Designing an antibody Fv against the ATP synthase epsilon chain of a Rickettsiales bacterium

Target sequence: MITEIVSPSKIIFSENIDFIILPGEEGDLGIFDKHTPTITNLRIGLIYIYKDSSLFKLFLISKGVCEITEEKCTILTEEAEDTNDIKIEVMKKLLSENKKNKIVEQKIKALENKYYS

Starting heavy and light chains, each numbered sequentially: VH: DVQLQESGPSLVKPSQTLSLTCSVTGDSIAKTVNSWIRKFPGNRLEYMGFVKYDGKTYYNPSLKSRISITRDTSKNQYYLDLNSVTTEDTATYYCANSGGLYWGQGTLVTVSA VL: DIVLTQSPATLSVTPGNSVSLSCRASQSIHMFLHWYQQKSHESPRLLIKYAMALVSGIPSRFSGSGSGTDFTLSINSVETEDFGMYFCQQSYTNPRTFGGGTKLEIK

Predicted structure:
């Protein structure tokens, strides 16, 4: 299944992978090849990307949309970051300087509540 | 076409190190998860460990520090070393990759005095 | 370690009939369960990945279902080439583990 994560400015991820877990607004969604075509809204959260039965990439995203076809999954989001590049302590410091920043708070909660492995 | 082939001794004495090679053709081992699995007499399968595409390894705790999995991407080969073997390590050893999509034919290794 | 319990240990079936093989996990493994077939003197063959995804080239008479702790492999209209051992395997936690297997044999 070709999977792309796209922001307004660039393609952040584009690879053929075998399984993905998306942070759907109604709950986590598992997607593999030949999934019924659909469009779904995504909450702030983690995208788990699996290759060869092993976790390959983990992205933190802002809100977004996923368009799923039989052979392609396209994720449209304003922001996506590889969690290996995230320093959570920097984010916590930003939150302490502006406690009303719900987006940063939700991102921190997602990173701290990594559920799948 | 991806193909895997195990090679190494069929007989190993107790307390020695069992060393096996998996030779892979048709794809690069640098892009896959490469595993060793063994099947004991009586049809019990054990997932021994694997090496990921970034070189990180994972070992079954039942094998403790006896196991080592390494690879040579320039030869497209990966290896199993199992130290201090006993007769309980007698099994058919398989290499596998791509999440279990491709397997070698297996090699029977007997540990006997 | 996550224990996978397969039942029954042996399943006798007449070709043309359908069967279901069970795999139960000692804790939730979500959908991280995979099914293998192994015939005598052959290497394991991956049939189903992630509980229900049929591997390319596997006959459509094979299907998988379940999530969490209870999983089923179904074979619709068993053919003579289907006899052999069937194993489930989980990839949710390390170490990865296999079930004890179900032997599918001719009745």
């Amino acid at each position: 299944m070709i999977t792309e994560i796209v922001s307004p400015s660039k393609i952040i991820f584009s690879e053929n992978i075998d399984f993905i877990i998306l942070p759907g607004e109604e709950g986590d969604l598992g997607i593999f090849d030949k999934h019924t075509p659909t469009i779904t809204n995504l909450r702030i959260g983690l995208i788990y990307i699996y290759k060869d039965s092993s976790l390959f990439k983990l992205f933190l995203i802002s809100k977004g949309v996923c368009e799923i076809t039989e052979e392609k999954c396209t994720i449209l989001t304003e922001e996506a970051e590889d969690t290996n590049d995230i320093k959570i302590e920097v984010m916590k410091k930003l939150l302490s300087e502006n406690k009303k920043n719900k987006i940063v708070e939700q991102k921190i909660k997602a990173l701290e509540n990594k559920y799948y492995s | 076409d991806v193909q895997l082939q195990e090679s190494g001794p069929s007989l190993v004495k107790p307390s020695q190190t069992l060393s096996l090679t998996c030779s892979v053709t048709g794809d690069s081992i640098a892009k896959t998860v490469n595993s060793w699995i063994r099947k004991f007499p009586g049809n019990r399968l054990e997932y021994m460990g694997f090496v990921k595409y970034d070189g990180k390894t994972y070992y079954n705790p039942s094998l403790k520090s006896r196991i080592s999995i390494t690879r040579d991407t320039s030869k497209n080969q990966y290896y199993l070393d199992l130290n201090s073997v006993t007769t309980e390590d007698t099994a058919t050893y398989y290499c596998a990759n791509s999440g279990g999509l491709y397997w070698g034919q297996g090699t029977l290794v007997t540990v006997s005095a | 370690d996550i224990v996978l319990t397969q039942s029954p240990a042996t399943l006798s079936v007449t070709p043309g009939n359908s069967v279901s093989l069970s795999c139960r996990a000692s804790q939730s493994i979500h959908m991280f369960l995979h099914w293998y077939q192994q015939k005598s003197h052959e290497s394991p063959r991956l049939l189903i990945k992630y509980a229900m995804a049929l591997v390319s080239g596997i006959p459509s008479r094979f299907s998988g279902s379940g999530s969490g702790t209870d999983f089923t492999l179904s074979i619709n209209s068993v053919e003579t080439e289907d006899f052999g051992m069937y194993f489930c395997q989980q990839s949710y936690t390390n170490p990865r583990t296999f079930g004890g297997g179900t032997k599918l044999e001719i009745k």

Every structure and binding outcome here is a computed prediction, and nothing was measured.

Q: How do light Ser91→Glu and Arg96→Thr, both in CDR-L3, compare with the starting design, our first baseline?

A: They probably underperform it by far. In the baseline, Ser91 grazes target Ser53, while Arg96 rests against that serine and hydrogen-bonds to its backbone. The candidate cannot be placed reliably, but losing this donor and adding an acid nearby may be responsible.

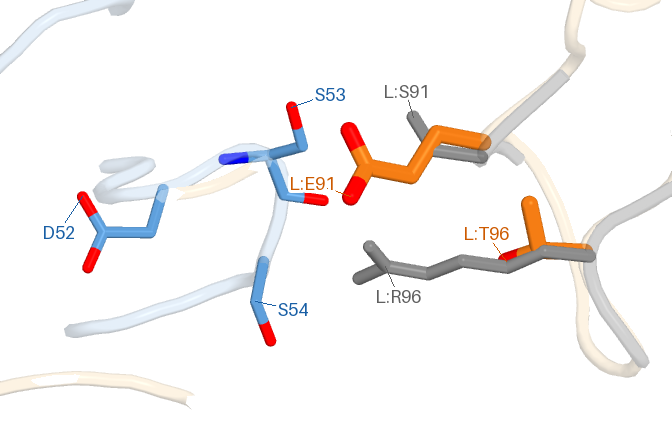
Light Ser91→Glu and Arg96→Thr overlaid on the baseline pose near target Asp52, Ser53 and Ser54, with old side chains gray, new ones orange and target residues blue. In every panel, a dashed line is a polar contact in that particular model; the text goes by what most predictions agree on, which may be fewer bonds.

Q: Is heavy Tyr53→Phe, in CDR-H2, at least as good as the baseline?

A: Yes, it is predicted to surpass it, and becomes the baseline. Tyrosine lies against target Phe56, whereas phenylalanine also reaches target Lys51 and Asp52. Shedding the hydroxyl may let the ring settle more closely. Elsewhere, light Tyr92 gains a hydrogen bond to the backbone of target Tyr115, and light Met31 loses contact with target Phe19.

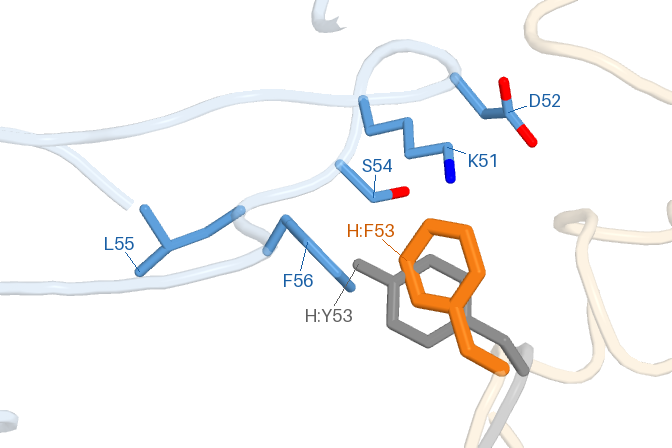
Heavy Tyr53→Phe with target Lys51, Asp52 and Phe56.

Q: Is pairing heavy Phe50→Trp in CDR-H2 with light Tyr50→Glu in CDR-L2 an improvement or a regression?

A: A large predicted regression, with no dependable binding arrangement. Heavy Phe50 only brushes target Ser54, but light Tyr50 leans on target Asp18 and Phe19 and hydrogen-bonds to Asp18 and the Ser53 backbone. Glutamate would remove that ring and could repel Asp18, though the bulkier tryptophan may contribute too.

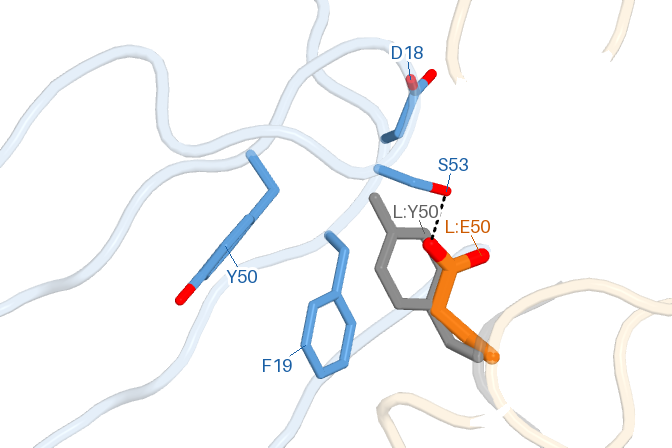
Light Tyr50→Glu with target Asp18, Phe19, Tyr50 and Ser53.

Q: Does binding go down after heavy Ser98→Gly in CDR-H3 and light Tyr92→Phe in CDR-L3?

A: No, predicted binding goes up, and both changes join the baseline. Heavy position 98 skims target Asp52 either way. Light Phe92 keeps its backbone hydrogen bond to target Ser117 but loses the tyrosine's contacts with target Tyr115 and Tyr116. Meanwhile, light His30 gains a hydrogen bond to Tyr115, and light Lys49 a salt bridge to target Asp18. These indirect gains may explain the result, but neither change can be credited alone.

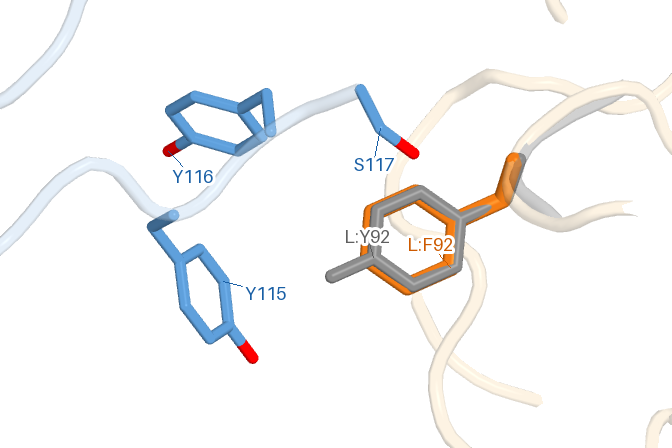
Light Tyr92→Phe with target Tyr115, Tyr116 and Ser117.

Q: How do light Ser91→Arg and Arg96→Glu affect the binder?

A: They probably leave it far behind the baseline, and its placement becomes uncertain. Baseline Ser91 lightly touches target Ser53 and Ser117, and Arg96 hydrogen-bonds to target Ser54 and the Ser53 backbone. Glutamate cannot donate those bonds, and arginine at 91 may be too large. Both candidates altering this pair remove Arg96, but neither isolates its role.

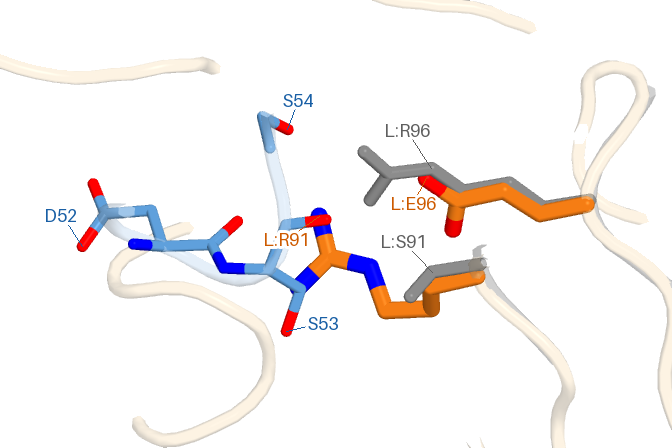
Light Ser91→Arg and Arg96→Glu overlaid on the baseline pose near target Asp52, Ser53 and Ser54.

Q: Does a candidate with heavy Val33→His in CDR-H1 and Lys52→Thr in CDR-H2 reach the baseline's standard?

A: No, it is predicted to fall far short, with no trustworthy fit. Val33 sits against target Asp52 and hydrogen-bonds to it through its own backbone, while Lys52 bonds to the backbone of target Leu55. Histidine may crowd the first site, and threonine is probably too short for the second.

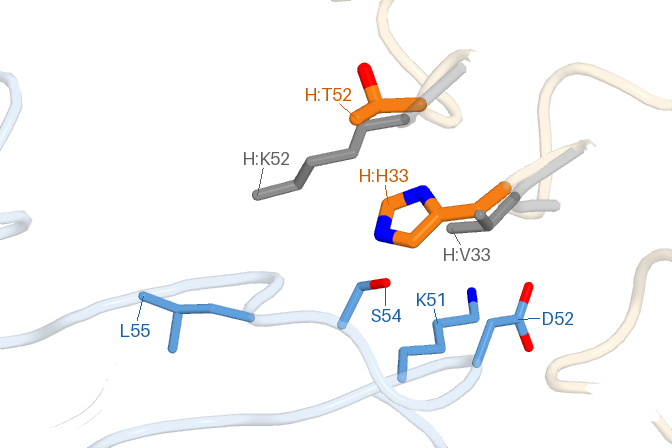
Heavy Val33→His and Lys52→Thr overlaid on the baseline pose near target Asp52 and Leu55.

Q: Are heavy Thr32→Ser in CDR-H1 and light Thr93→Asn in CDR-L3 a step forward or back?

A: Neither; the candidate is predicted to perform on par and is not kept. Heavy position 32 grazes target Asp52 before and after, and light 93 goes from no lasting contact to brushing target Ser117. Both seem too peripheral for such mild swaps to matter.

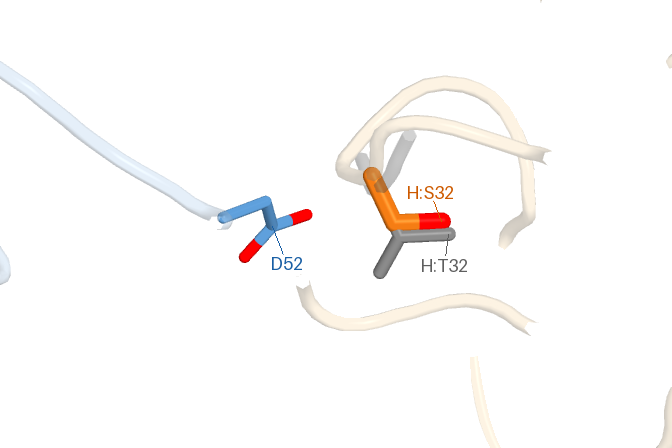
Heavy Thr32→Ser with target Asp52.

Q: Does light His30→Gly, in CDR-L1, weaken binding?

A: No, predicted binding stays level, and the baseline stands. Glycine gives up the histidine's hydrogen bond to target Tyr115 and its packing against Tyr115 and Tyr116, while light Met31 picks up target Phe32. Either that compensates, or the histidine's contacts are worth little.

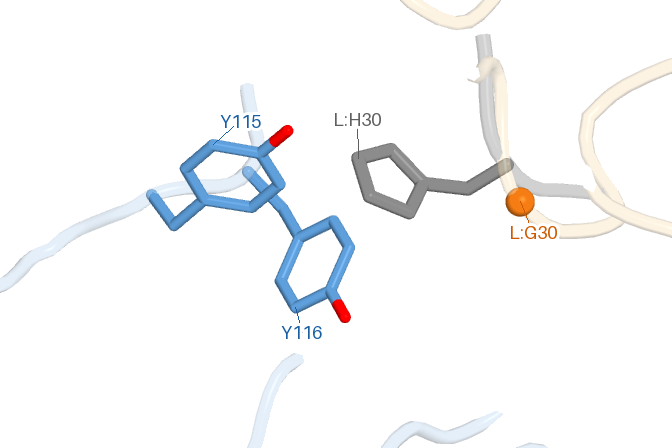
Light His30→Gly with target Tyr115 and Tyr116.

Q: What does heavy Lys31→Arg, in CDR-H1, do relative to the baseline?

A: It probably matches it, and is set aside. Both positively charged side chains make only glancing contact with target Lys51 and Asp52. A hydrogen bond appears between the heavy Gly99 backbone and target Ser53, without evident benefit.

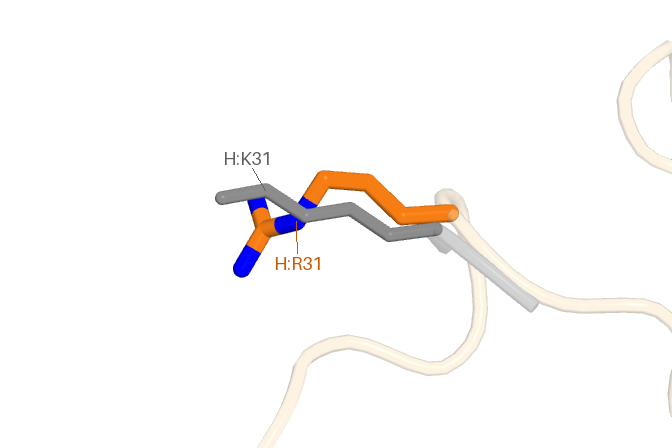
Heavy Lys31→Arg, with no target residue close enough to draw.

Q: Do light Phe32→Leu in CDR-L1 and Lys49→Arg in the framework at least equal the baseline?

A: Yes, they are predicted to beat it, and both are carried forward. Leucine keeps the phenylalanine's contact with target Tyr50 but loses target Phe19 and Ile21, and arginine preserves the salt bridge to target Asp18.

Around them, light Met31 regains Phe19, light His34 meets target Ser53, and the heavy Gly99 backbone hydrogen-bonds to Ser53. Light His30 loses its bond to target Tyr115 and its contact with Tyr116, and light Phe92 its bond to Ser117. The pair may let the Fv settle toward Ser53 at the expense of the target's tail.

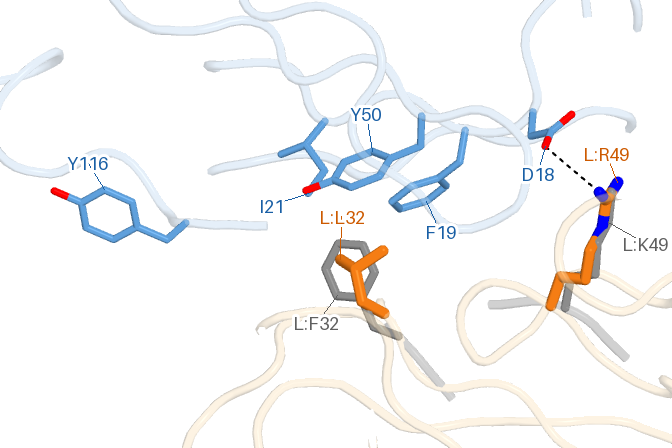
Light Phe32→Leu and Lys49→Arg with target Asp18, Phe19, Ile21 and Tyr50.

Q: Is light Thr93→Asn on its own an improvement or a regression?

A: Neither, by prediction, so threonine stays. Both polar residues merely skim target Tyr116 and Ser117. Light Leu32 gains contact with target Phe19, apparently to little effect.

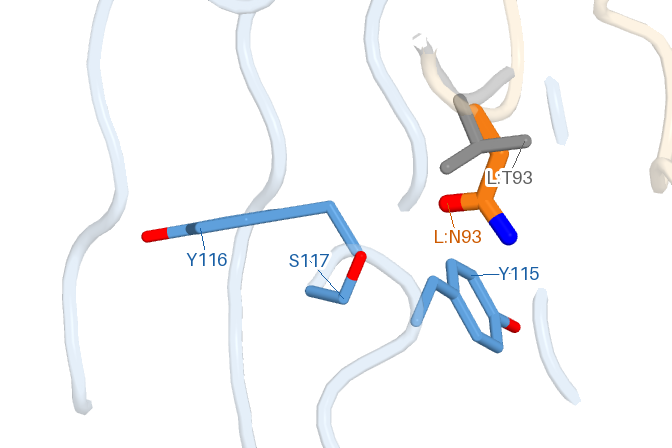
Light Thr93→Asn with target Tyr115, Tyr116 and Ser117.

Q: Does binding drop with heavy Thr32→Ser alone?

A: No, it is expected to hold steady, and the baseline remains. The faint contact with target Asp52 persists, suggesting that threonine's extra methyl group does little here.

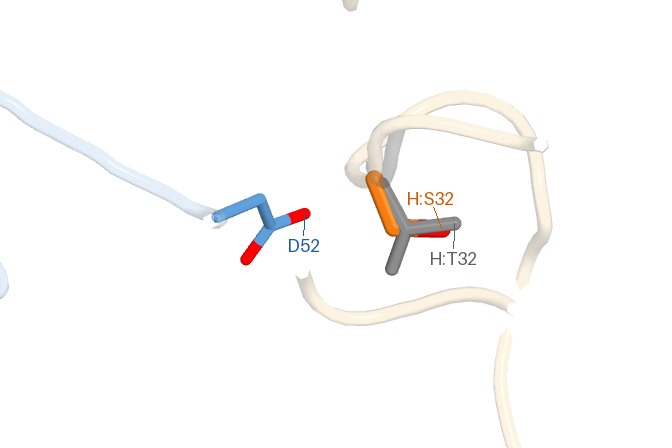
Heavy Thr32→Ser with target Asp52.

Q: How does light Ala53→Ser, in CDR-L2, compare with the baseline?

A: It probably ties, and is not adopted. Either small residue fits against target Phe32, which light Met31 now touches as well. The added hydroxyl seems tolerated but finds no hydrogen-bond partner on the target.

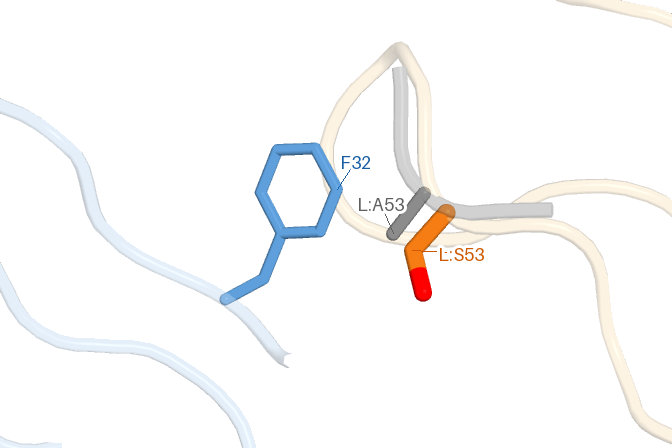
Light Ala53→Ser with target Phe32.

Q: Does heavy Thr57→Ile, in CDR-H2, measure up to the baseline?

A: Yes, it is predicted to match it, though not to replace it. Neither residue makes sustained contact with the target, so the extra hydrophobic surface presumably has nothing to bury against.

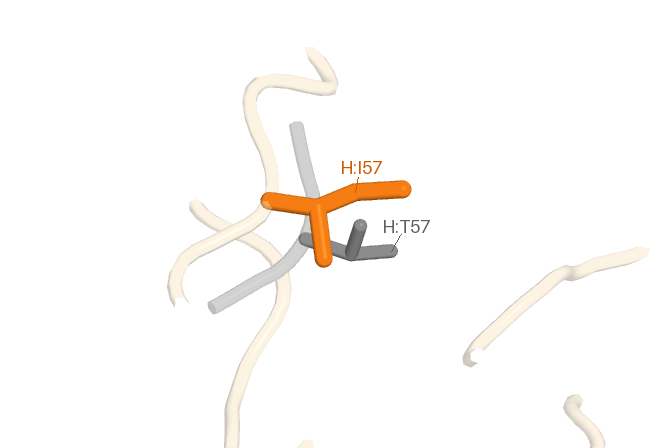
Heavy Thr57→Ile, with no target residue near enough to show.

Q: Is combining heavy Thr32→Ser with light His30→Gly a gain or a loss?

A: Neither; the prediction is on par, and the baseline holds. Serine still brushes target Asp52. His30 by now only grazes target Tyr115, so glycine, which loses that touch, has little to give up.

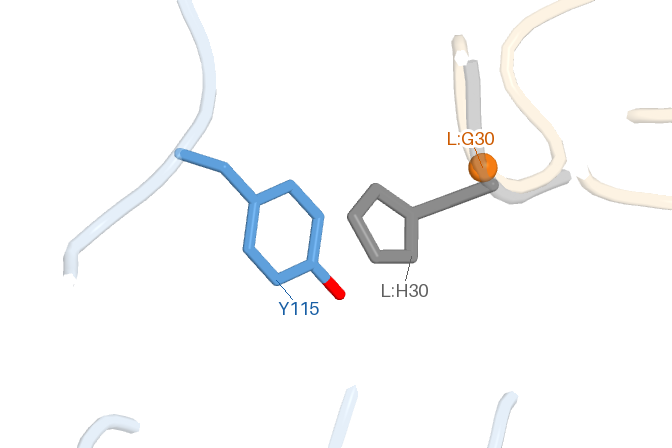
Light His30→Gly with target Tyr115.

Q: Does binding fall after light Arg49→Lys and Thr93→Asn?

A: No, computed binding stays level, and neither change is kept. The salt bridge to target Asp18 fades to a slight contact, and Asn93 brushes target Tyr116 but no longer Ser117. Since Thr93→Asn alone is neutral, Arg49 seems dispensable, hinting that Leu32 matters more in the earlier paired gain.

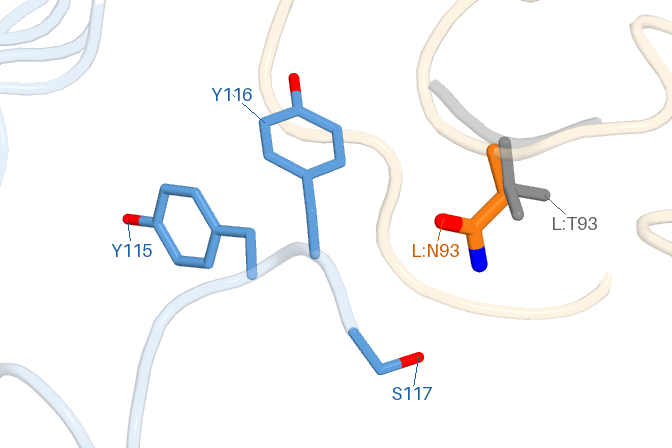
Light Thr93→Asn with target Tyr115, Tyr116 and Ser117.

Q: How does heavy Gly98→Asp, in CDR-H3, affect the binder?

A: It probably underperforms the baseline and is dropped. Where glycine hardly meets target Asp52, aspartate presses a second negative charge against it, and the heavy Gly99 backbone loses its hydrogen bond to target Ser53. Repulsion is the likely cause, since uncharged serine and glycine are both accommodated here.

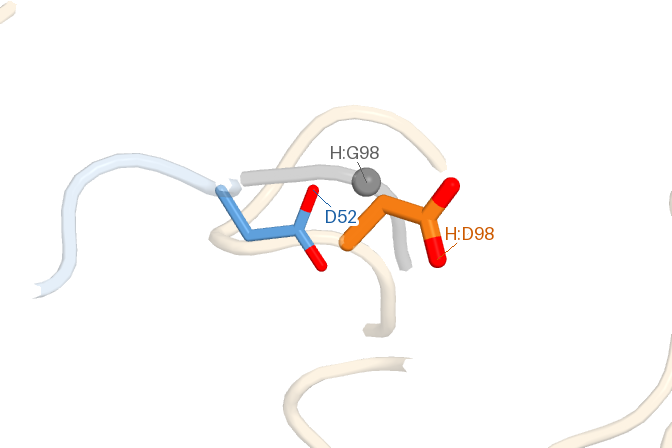
Heavy Gly98→Asp with target Asp52.

The best design carries heavy Tyr53→Phe and Ser98→Gly with light Phe32→Leu, Lys49→Arg and Tyr92→Phe. It is predicted to bind far better than the start, with moderate confidence in the modelled interface.

Final sequences: VH: DVQLQESGPSLVKPSQTLSLTCSVTGDSIAKTVNSWIRKFPGNRLEYMGFVKFDGKTYYNPSLKSRISITRDTSKNQYYLDLNSVTTEDTATYYCANGGGLYWGQGTLVTVSA VL: DIVLTQSPATLSVTPGNSVSLSCRASQSIHMLLHWYQQKSHESPRLLIRYAMALVSGIPSRFSGSGSGTDFTLSINSVETEDFGMYFCQQSFTNPRTFGGGTKLEIK

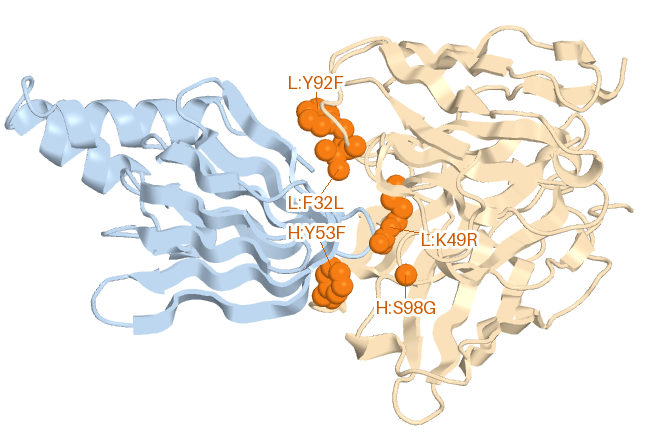
The final complex, with the target pale blue, the binder pale orange and side chains that differ from the start as orange spheres.

The predictions favor a binder that surrounds the target's Lys51 to Phe56 stretch with hydrogen bonds and close packing. On the heavy chain, that means compact Val33 and a small, uncharged residue at 98 beside target Asp52, long Lys52 reaching the target Leu55 backbone, and Phe53 against target Phe56. On the light chain, it means small Ser91 at target Ser53 and the donor Arg96 at target Ser54.

Next to this stretch, the models favor light Tyr50 bridging target Asp18, Phe19 and Ser53, light Leu32 against target Tyr50, and arginine or lysine at light 49 near Asp18. Light Met52 and a small residue at light 53 cover target Phe32, and light Phe92 meets target Tyr115. Heavy 31, 32 and 57 and light 30 and 93 tolerate the swaps tried without gain.

The predictions argue against an acid beside target Asp52. They also discourage replacing heavy Val33 or Lys52 and light Tyr50, Ser91 or Arg96, although that evidence comes only from paired changes.